The binder covers a patch of pyridoxamine 5'-phosphate oxidase made up of a largely nonpolar strand and the loops and helices around it. The binder is an antibody Fv, and its heavy and light chains, like the target, are numbered sequentially as shown. All structures and outcomes here are computed, and none has been checked by experiment.

Target sequence: MHKVRFLKKQKILHLATIDSKGMPHLVPVWYKYIGKKFYIGTNTKTSKAKNIAKNNKICFCVDAGVWSPIDGMMGTGRAKLIRDNYKVKKIAGQILLRYFKTLKGKSAKQLLDQTNCVIEITPLKVTSWHY

Starting design: VH: EVQLVQSGAEVKKPGSSVKVSCKASGKTFRIFYISWVRQAPGQGLEWMGVISLLIDSTNYAQKFQGRVTITADESTSTAYMELSSLRSEDTAVYYCARKLIGFDANQTYWGQGTLVTVSS VL: NFMLTQPHSVSESPGKTVTISCTRSSGYISFYYVQWYQQRPGSAPTTVIYENNKRASGVPDRFSGSIDSSSNSASLTISGLKTEDEADYYCQSTDGFVTGWVFGGGTKLTVL

Predicted complex (target, then binder):
């Protein structure tokens, strides 16, 4: 399995963060893989953003599905929050173009407007599978 | 603001098939997950399966594997559920439901339901 | 796979508070989001709570959702009960983000 091609093809990353009580919080997210890092547009008010602000340890999983074929990648990493408005809007726009044909539509504009933070994930240990 | 409009009620004989449609309003059909859920008279909600055009994926509950086919047509913003080899216990209201997965603050929206009656 | 267990029925008087429990049989309730749906007779379900504790648009603030990791359960709490709250309530969760929706058995709320 070519890891970069797999990550650029898939649409959903499952992100685990650690809350203030040490419990895991798992959410599916839209992402873009650039320069060996994952980028996720979000809002500072979300649980994932609040958790990362206090604890930057994360796990992730990207898979092709549960039935067949069973391809995937998972790993640990460190998260960093980007809050500079210009960078956030630029990166979030690049992420959204993986899911929308254009950013000119009402729905894409609304999602971009809600985005005030970008999670940058640096992977540390990565495991892949193909069944 | 998003509406899911389902096809009308149907009466079917045992052994036949039914195909229920679910038309979404708006222009962002491909980014949503469309689930099908049924409810037999006096019973709870039962998940049947889901389709996503975003990840090109269709998944079925084990109970319905082999009898259910879920498809979608992005050009008409319409999802379909076909249930074959109908039995009297398939008499139920069939709902479509849509959800955005992978983005924040998304609630589930439900279609109005389609009554399918399988009579002997 | 897992089950979500709800009481079959609950009842309470107008103006009082009711709590409907939803207990997960395996895995962790906190790992995946919990939704709560309201269904009045003859109608489609509607969302009242999503993502554990967020109220859907138009839902009064007397509806609230919570998670209790120690009992591996979710709760829907309705304060200031009104006769219009009489309905069936379903919790829903998953063990996969795009598959495997599991509903609780439903709870019939009667407002006496």
């Amino acid at each position: 399995m070519h890891k970069v091609r797999f990550l650029k093809k898939q649409k959903i990353l499952h992100l685990a963060t650690i809350d203030s009580k040490g419990m895991p919080h798992l959410v599916p997210v839209w992402y873009k893989y650039i320069g060996k890092k994952f980028y996720i547009g979000t809002n500072t008010k979300t649980s994932k953003a609040k958790n990362i602000a206090k604890n930057n340890k994360i796990c992730f999983c990207v898979d092709a599905g549960v039935w067949s074929p069973i391809d995937g990648m998972m790993g640990t990493g460190r998260a960093k929050l980007i809050r500079d408005n210009y960078k956030v809007k630029k990166i979030a726009g690049q992420i959204l173009l993986r899911y929308f044909k254009t950013l000119k539509g009402k729905s894409a504009k609304q999602l971009l407007d809600q985005t005030n933070c970008v999670i940058e994930i640096t992977p540390l240990k990565v495991t892949s599978w193909h069944y | 603001e998003v509406q899911l409009v389902q096809s009308g009620a149907e009466v079917k004989k045992p052994g036949s098939s039914v195909k229920v449609s679910c038309k979404a309003s708006g222009k962002t059909f491909r980014i949503f997950y469309i689930s099908w859920v049924r409810q037999a008279p006096g019973q709870g909600l039962e998940w049947m399966g889901v389709i996503s055009l975003l990840i090109d994926s269709t998944n079925y509950a084990q109970k319905f594997q082999g009898r259910v086919t879920i498809t979608a047509d992005e050009s008409t913003s319409t999802a379909y559920m076909e249930l074959s080899s109908l039995r009297s216990e398939d008499t139920a209201v069939y709902y479509c439901a849509r959800k955005l997965i992978g983005f924040d603050a998304n609630q589930t929206y439900w279609g109005q339901g389609t009554l399918v009656t399988v009579s002997s | 796979n897992f089950m979500l267990t709800q009481p079959h029925s609950v009842s309470e008087s107008p103006g009082k508070t009711v709590t409907i429990s939803c207990t997960r049989s395996s895995g962790y309730i906190s790992f995946y989001y919990v939704q709560w749906y309201q269904q009045r007779p003859g109608s489609a379900p509607t969302t009242v709570i999503y993502e554990n504790n967020k109220r859907a648009s138009g839902v009064p603030d007397r509806f609230s959702g919570s998670i209790d990791s120690s009992s591996n359960s979710a709760s829907l709490t309705i304060s200031g009960l009104k006769t219009e709250d009489e309905a069936d309530y379903y919790c829903q969760s998953t063990d996969g983000f795009v598959t495997g929706w599991v509903f609780g058995g439903g709870t019939k709320l009667t407002v006496l």

Each variant is made from the incumbent, the best design so far, and a change carries forward only if it improves on that design.

## Variant 1: heavy Leu54

Once phenylalanine is in place of heavy Leu54, the binder is predicted to grip more loosely than the starting design. This CDR-H2 leucine rests against target Lys11. The variant cannot be placed reliably on the target, perhaps because a rigid ring needs more room.

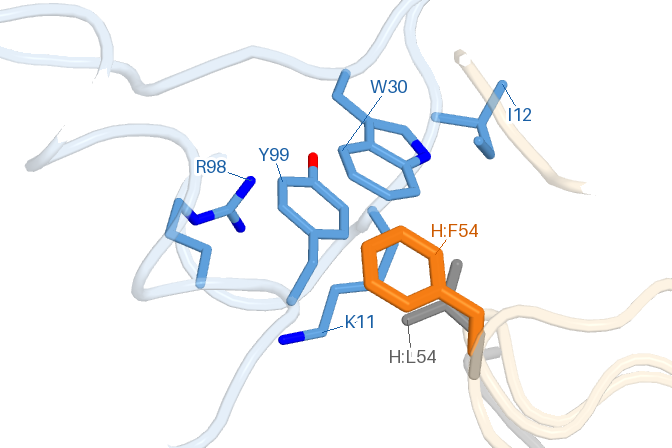
Phenylalanine (orange) in place of heavy Leu54 (gray), overlaid on the earlier pose, with target residues including Lys11 and Tyr99 in blue. Only one of the repeated predictions is pictured each time, with dashes for its possible hydrogen bonds; the description keeps to bonds found in a majority of the models.

## Variant 2: heavy Gly102

With leucine in place of heavy Gly102, modelled binding is weaker. This CDR-H3 glycine hydrogen-bonds to target Trp30, backbone to backbone. Leucine leaves the binding mode uncertain, which suggests that so close an approach leaves little space for a side chain.

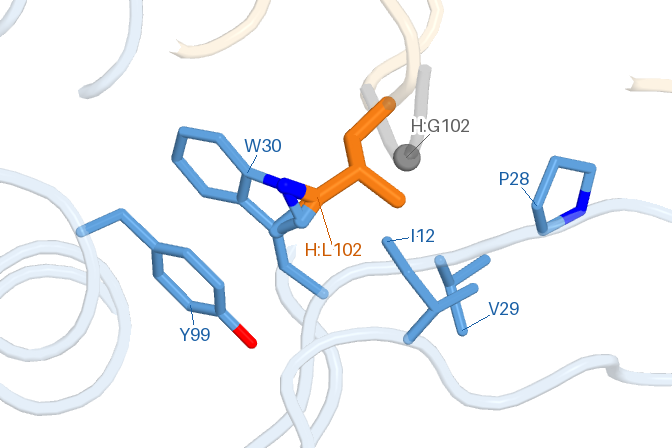
Leucine in place of heavy Gly102, with target Pro28, Val29 and Trp30.

## Variant 3: heavy Asp104

Tyrosine in place of heavy Asp104 seems to hurt predicted binding. In CDR-H3, the aspartate hydrogen-bonds to target Thr42, lies against target Thr46 and forms a salt bridge with target Lys48. The variant has no dependable placement, possibly because a bulky neutral ring cannot replace that charge pairing.

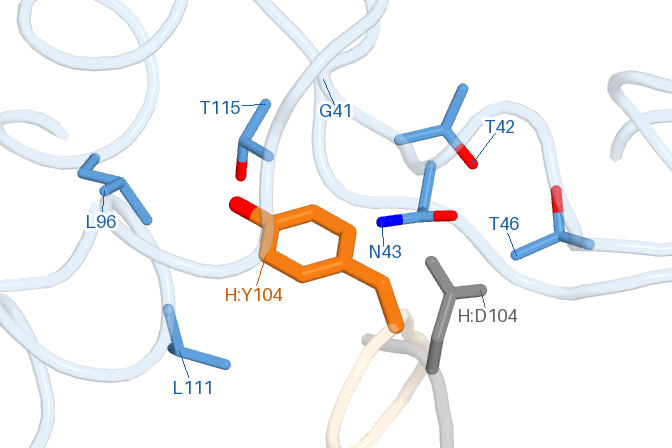
Tyrosine in place of heavy Asp104, with target Thr42, Asn43 and Thr46.

## Variant 4: heavy Ile55

Once tyrosine is in place of heavy Ile55, the expected grip is looser than the incumbent's. The CDR-H2 isoleucine only grazes target Ile12, yet tyrosine leaves the complex poorly defined. So slight a contact does not explain the loss.

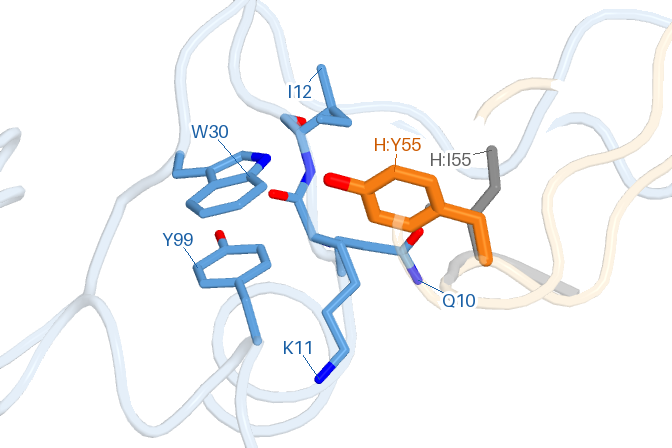
Tyrosine in place of heavy Ile55, overlaid on the earlier pose, with target Lys11, Ile12 and Tyr99.

## Variant 5: light Tyr32

With aspartate in place of light Tyr32, the binder is predicted to hold less tightly. The CDR-L1 ring covers target Leu26 on the strand, whereas the variant finds no convincing position. A short, charged side chain is probably a poor partner for leucine.

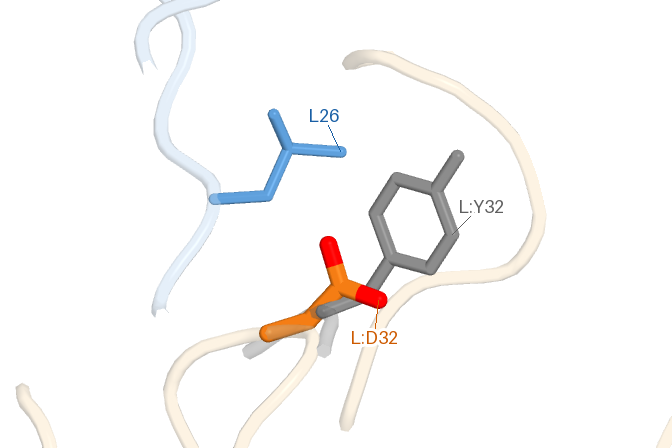
Aspartate in place of light Tyr32, with target Leu26.

## Variant 6: heavy Gly102

Tyrosine in place of heavy Gly102 lowers computed binding. Glycine's backbone bond to target Trp30 gives way to an uncertain arrangement. As with leucine, crowding is a likely cause.

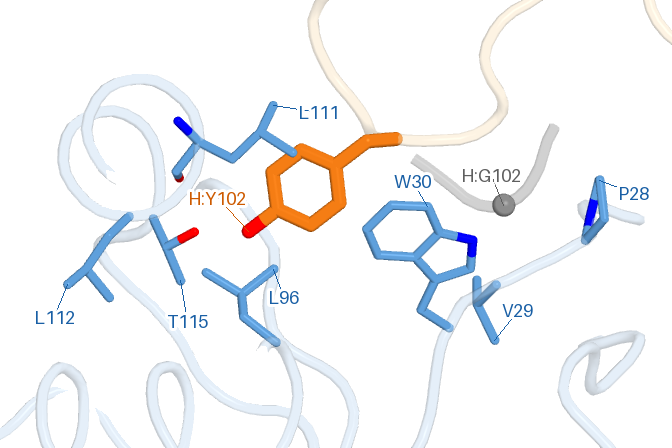
Tyrosine in place of heavy Gly102, overlaid on the earlier pose, with target Val29, Trp30 and Leu111.

## Variant 7: heavy Phe103

Once tryptophan is in place of heavy Phe103, the binder is predicted to grip far more tightly, and this variant becomes the incumbent. The CDR-H3 phenylalanine touches target Trp30 and Leu111. Tryptophan keeps both, reaches target Gly41 and the target's helical Ala92, Ile95 and Leu96, and both touches and hydrogen-bonds to target Thr115.

The larger indole appears to fill a nonpolar pocket that phenylalanine only partly occupies. Its ring NH also offers a hydrogen-bond donor, which phenylalanine's ring lacks.

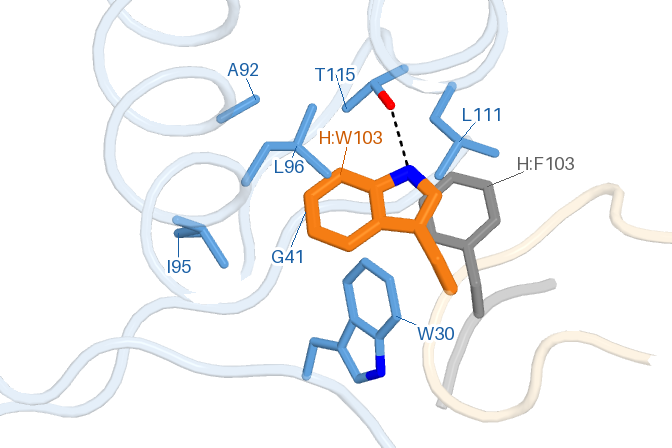
Tryptophan in place of heavy Phe103, with target Trp30, Ile95, Leu96, Leu111 and Thr115.

## Variant 8: light Tyr33

With arginine in place of light Tyr33, modelled binding is far weaker. The CDR-L1 tyrosine lies against target His25 and Val27. Arginine gives up those contacts and brings its positive charge near target Lys48. Lost packing and repulsion probably outweigh a new contact between heavy Leu100 and target Leu111.

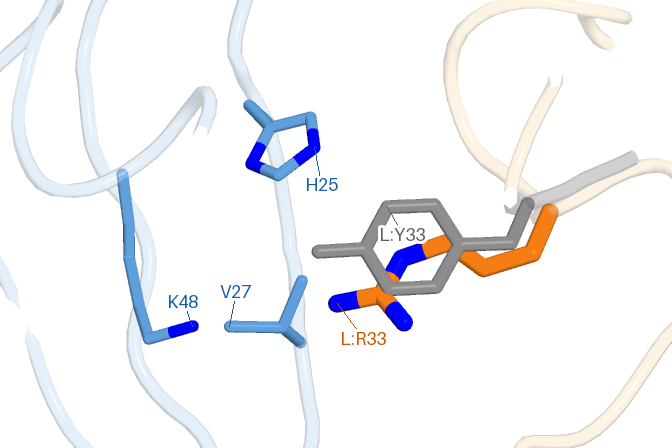
Arginine in place of light Tyr33, with target His25, Val27 and Lys48.

## Variant 9: light Tyr28

Histidine in place of light Tyr28 seems neutral for predicted binding, so the incumbent stays. The CDR-L1 tyrosine rests on target Met23, which the smaller histidine only brushes. Meanwhile, light Tyr33 gains a hydrogen bond to target His25, which may offset the loss.

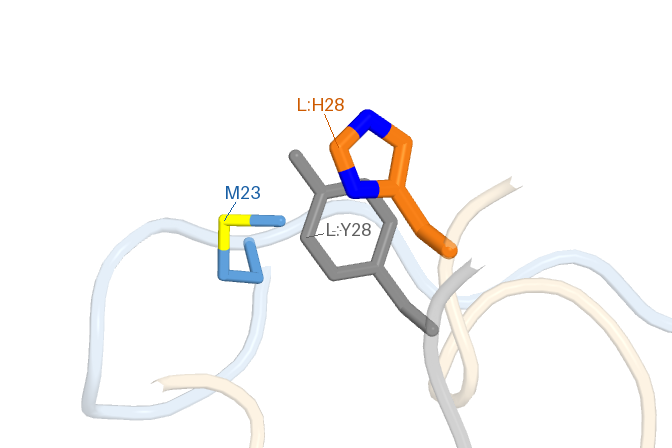
Histidine in place of light Tyr28, with target Met23.

## Variant 10: heavy Trp103

Once arginine is in place of heavy Trp103, the expected grip is far looser. Tryptophan nestles among target Trp30, Ile95, Leu96 and Leu111, while arginine yields no trustworthy complex. It can also donate hydrogen bonds, but burying its charge in such greasy surroundings is presumably costly.

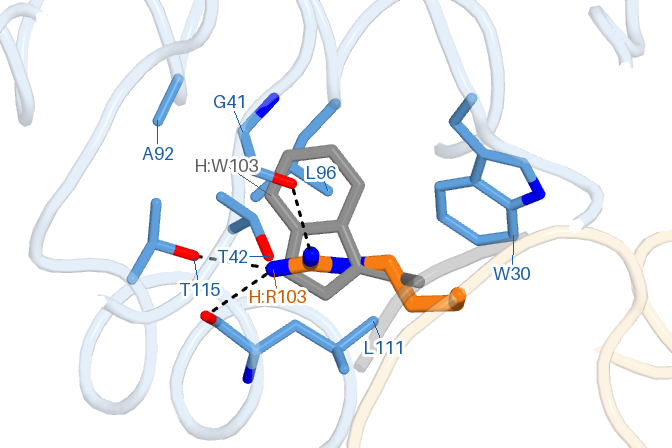
Arginine in place of heavy Trp103, with target Trp30, Leu96, Leu111 and Thr115.

## Variant 11: heavy Gly102

With lysine in place of heavy Gly102, the binder is predicted to hold far less tightly. Glycine pairs with the backbone of target Trp30, but the lysine variant has no settled orientation. Even a flexible side chain seems hard to accommodate here.

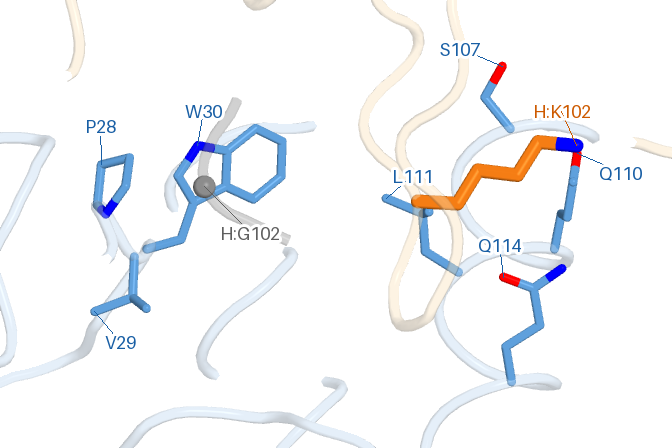
Lysine in place of heavy Gly102, overlaid on the earlier pose, with target Trp30, Leu111 and Gln114.

## Variant 12: light Phe97

Tryptophan in place of light Phe97 leaves computed binding about the same and is not kept. The CDR-L3 phenylalanine meets target His14, Leu26, Val27 and Pro28, and tryptophan retains only His14 and Leu26. Losing the others at no evident cost suggests that they contribute little.

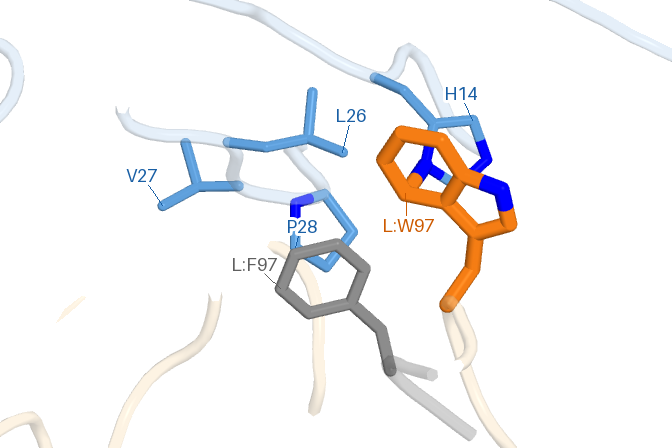
Tryptophan in place of light Phe97, with target His14, Leu26, Val27 and Pro28.

## Variant 13: heavy Ala105

Once phenylalanine is in place of heavy Ala105, the predicted grip tightens, giving a new incumbent. The CDR-H3 alanine touches only target Gln114, while the ring also reaches target Asn43 and Thr46. Heavy Trp103 gains a hydrogen bond to the backbone of target Leu111, although heavy Asp104 loses its packing against target Thr42 and its bond to the backbone of target Asn43. The wider coverage and new bond seem to repay those losses.

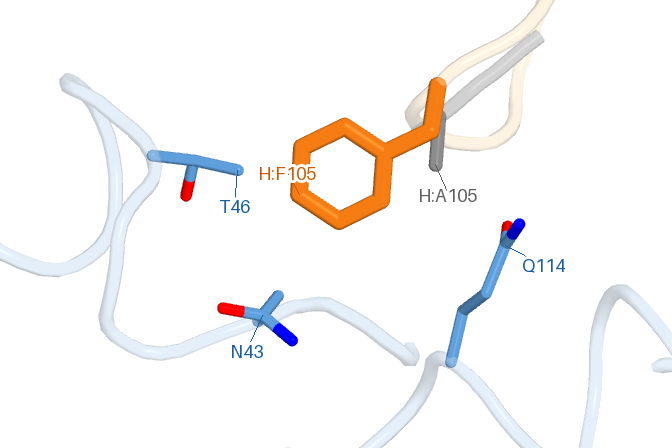
Phenylalanine in place of heavy Ala105, with target Asn43, Thr46 and Gln114.

## Variant 14: heavy Gly102

With aspartate in place of heavy Gly102, modelled binding is far weaker. Where glycine bonds to the backbone of target Trp30, aspartate gives no reliable structure to inspect. Aliphatic, aromatic, positive and negative replacements all lose ground, which points to a need for glycine's small size or backbone freedom.

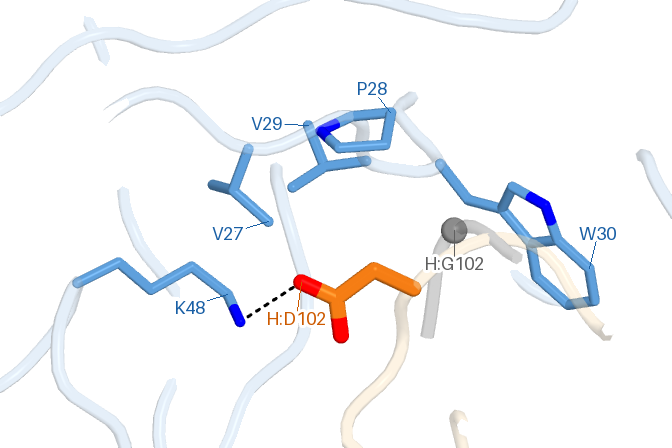
Aspartate in place of heavy Gly102, with target Pro28, Trp30 and Lys48.

## Variant 15: heavy Asp104

Tyrosine in place of heavy Asp104, now flanked by heavy Trp103 and Phe105, again hurts predicted binding. The ring contacts target Thr42, Asn43, Thr46, Gln114 and Thr115, with hydrogen bonds to the last two. However, aspartate's salt bridge to target Lys48 and hydrogen bond to target Thr42 are gone.

Although light Phe31 gains contact with target His25, heavy Trp103 loses target Ala92 and its bond to the backbone of target Leu111, and heavy Phe105 loses target Gln114. The new contacts apparently cannot make up for the missing charge pair and disturbed neighbours.

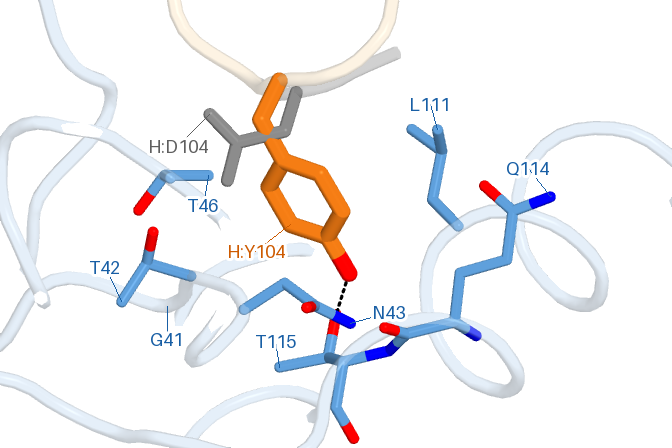
Tyrosine in place of heavy Asp104, with target Thr42, Thr46, Gln114 and Thr115.

## Variant 16: light Phe97

Once glycine is in place of light Phe97, the binder is expected to grip more tightly, and the change is kept. In the incumbent, the ring leans on target His14 and Leu26. Glycine makes no lasting target contact, but light Phe31 gains one with target His25. Since tryptophan is neutral here, a ring may add little, and removing it may let the light chain settle better. The contacts alone do not establish this.

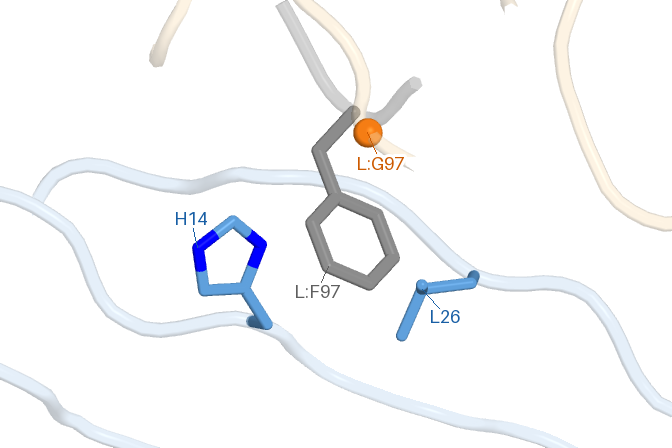
Glycine in place of light Phe97, with target His14 and Leu26.

## What the predictions favor

The best design is variant 16, predicted to bind far better than the start. It carries tryptophan in place of heavy Phe103, phenylalanine in place of heavy Ala105 and glycine in place of light Phe97.

Final design: VH: EVQLVQSGAEVKKPGSSVKVSCKASGKTFRIFYISWVRQAPGQGLEWMGVISLLIDSTNYAQKFQGRVTITADESTSTAYMELSSLRSEDTAVYYCARKLIGWDFNQTYWGQGTLVTVSS VL: NFMLTQPHSVSESPGKTVTISCTRSSGYISFYYVQWYQQRPGSAPTTVIYENNKRASGVPDRFSGSIDSSSNSASLTISGLKTEDEADYYCQSTDGGVTGWVFGGGTKLTVL

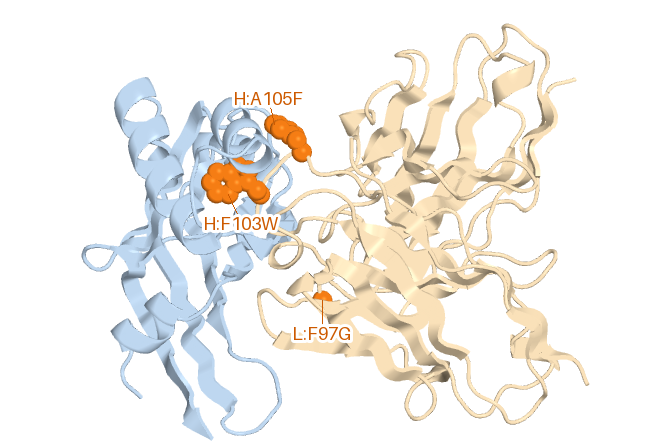
The final complex, with the target pale blue, the binder pale orange and the side chains that differ from the start as orange spheres.

The predictions favor an interface centred on CDR-H3: glycine at heavy 102 for backbone pairing with target Trp30, tryptophan at heavy 103 for the nonpolar pocket, aspartate at heavy 104 opposite target Lys48, and phenylalanine at heavy 105 across target Asn43, Thr46 and Gln114. Along the target's strand, they favor tyrosines at light 32 and 33 but glycine over a ring at light 97, while light 28 accepts tyrosine or histidine.

They disfavor a side chain at heavy 102, tyrosine at heavy 104, and aromatic bulk in place of heavy Leu54 or Ile55. They also argue against putting charges into the pocket or against target Leu26, and against a positive charge near target Lys48.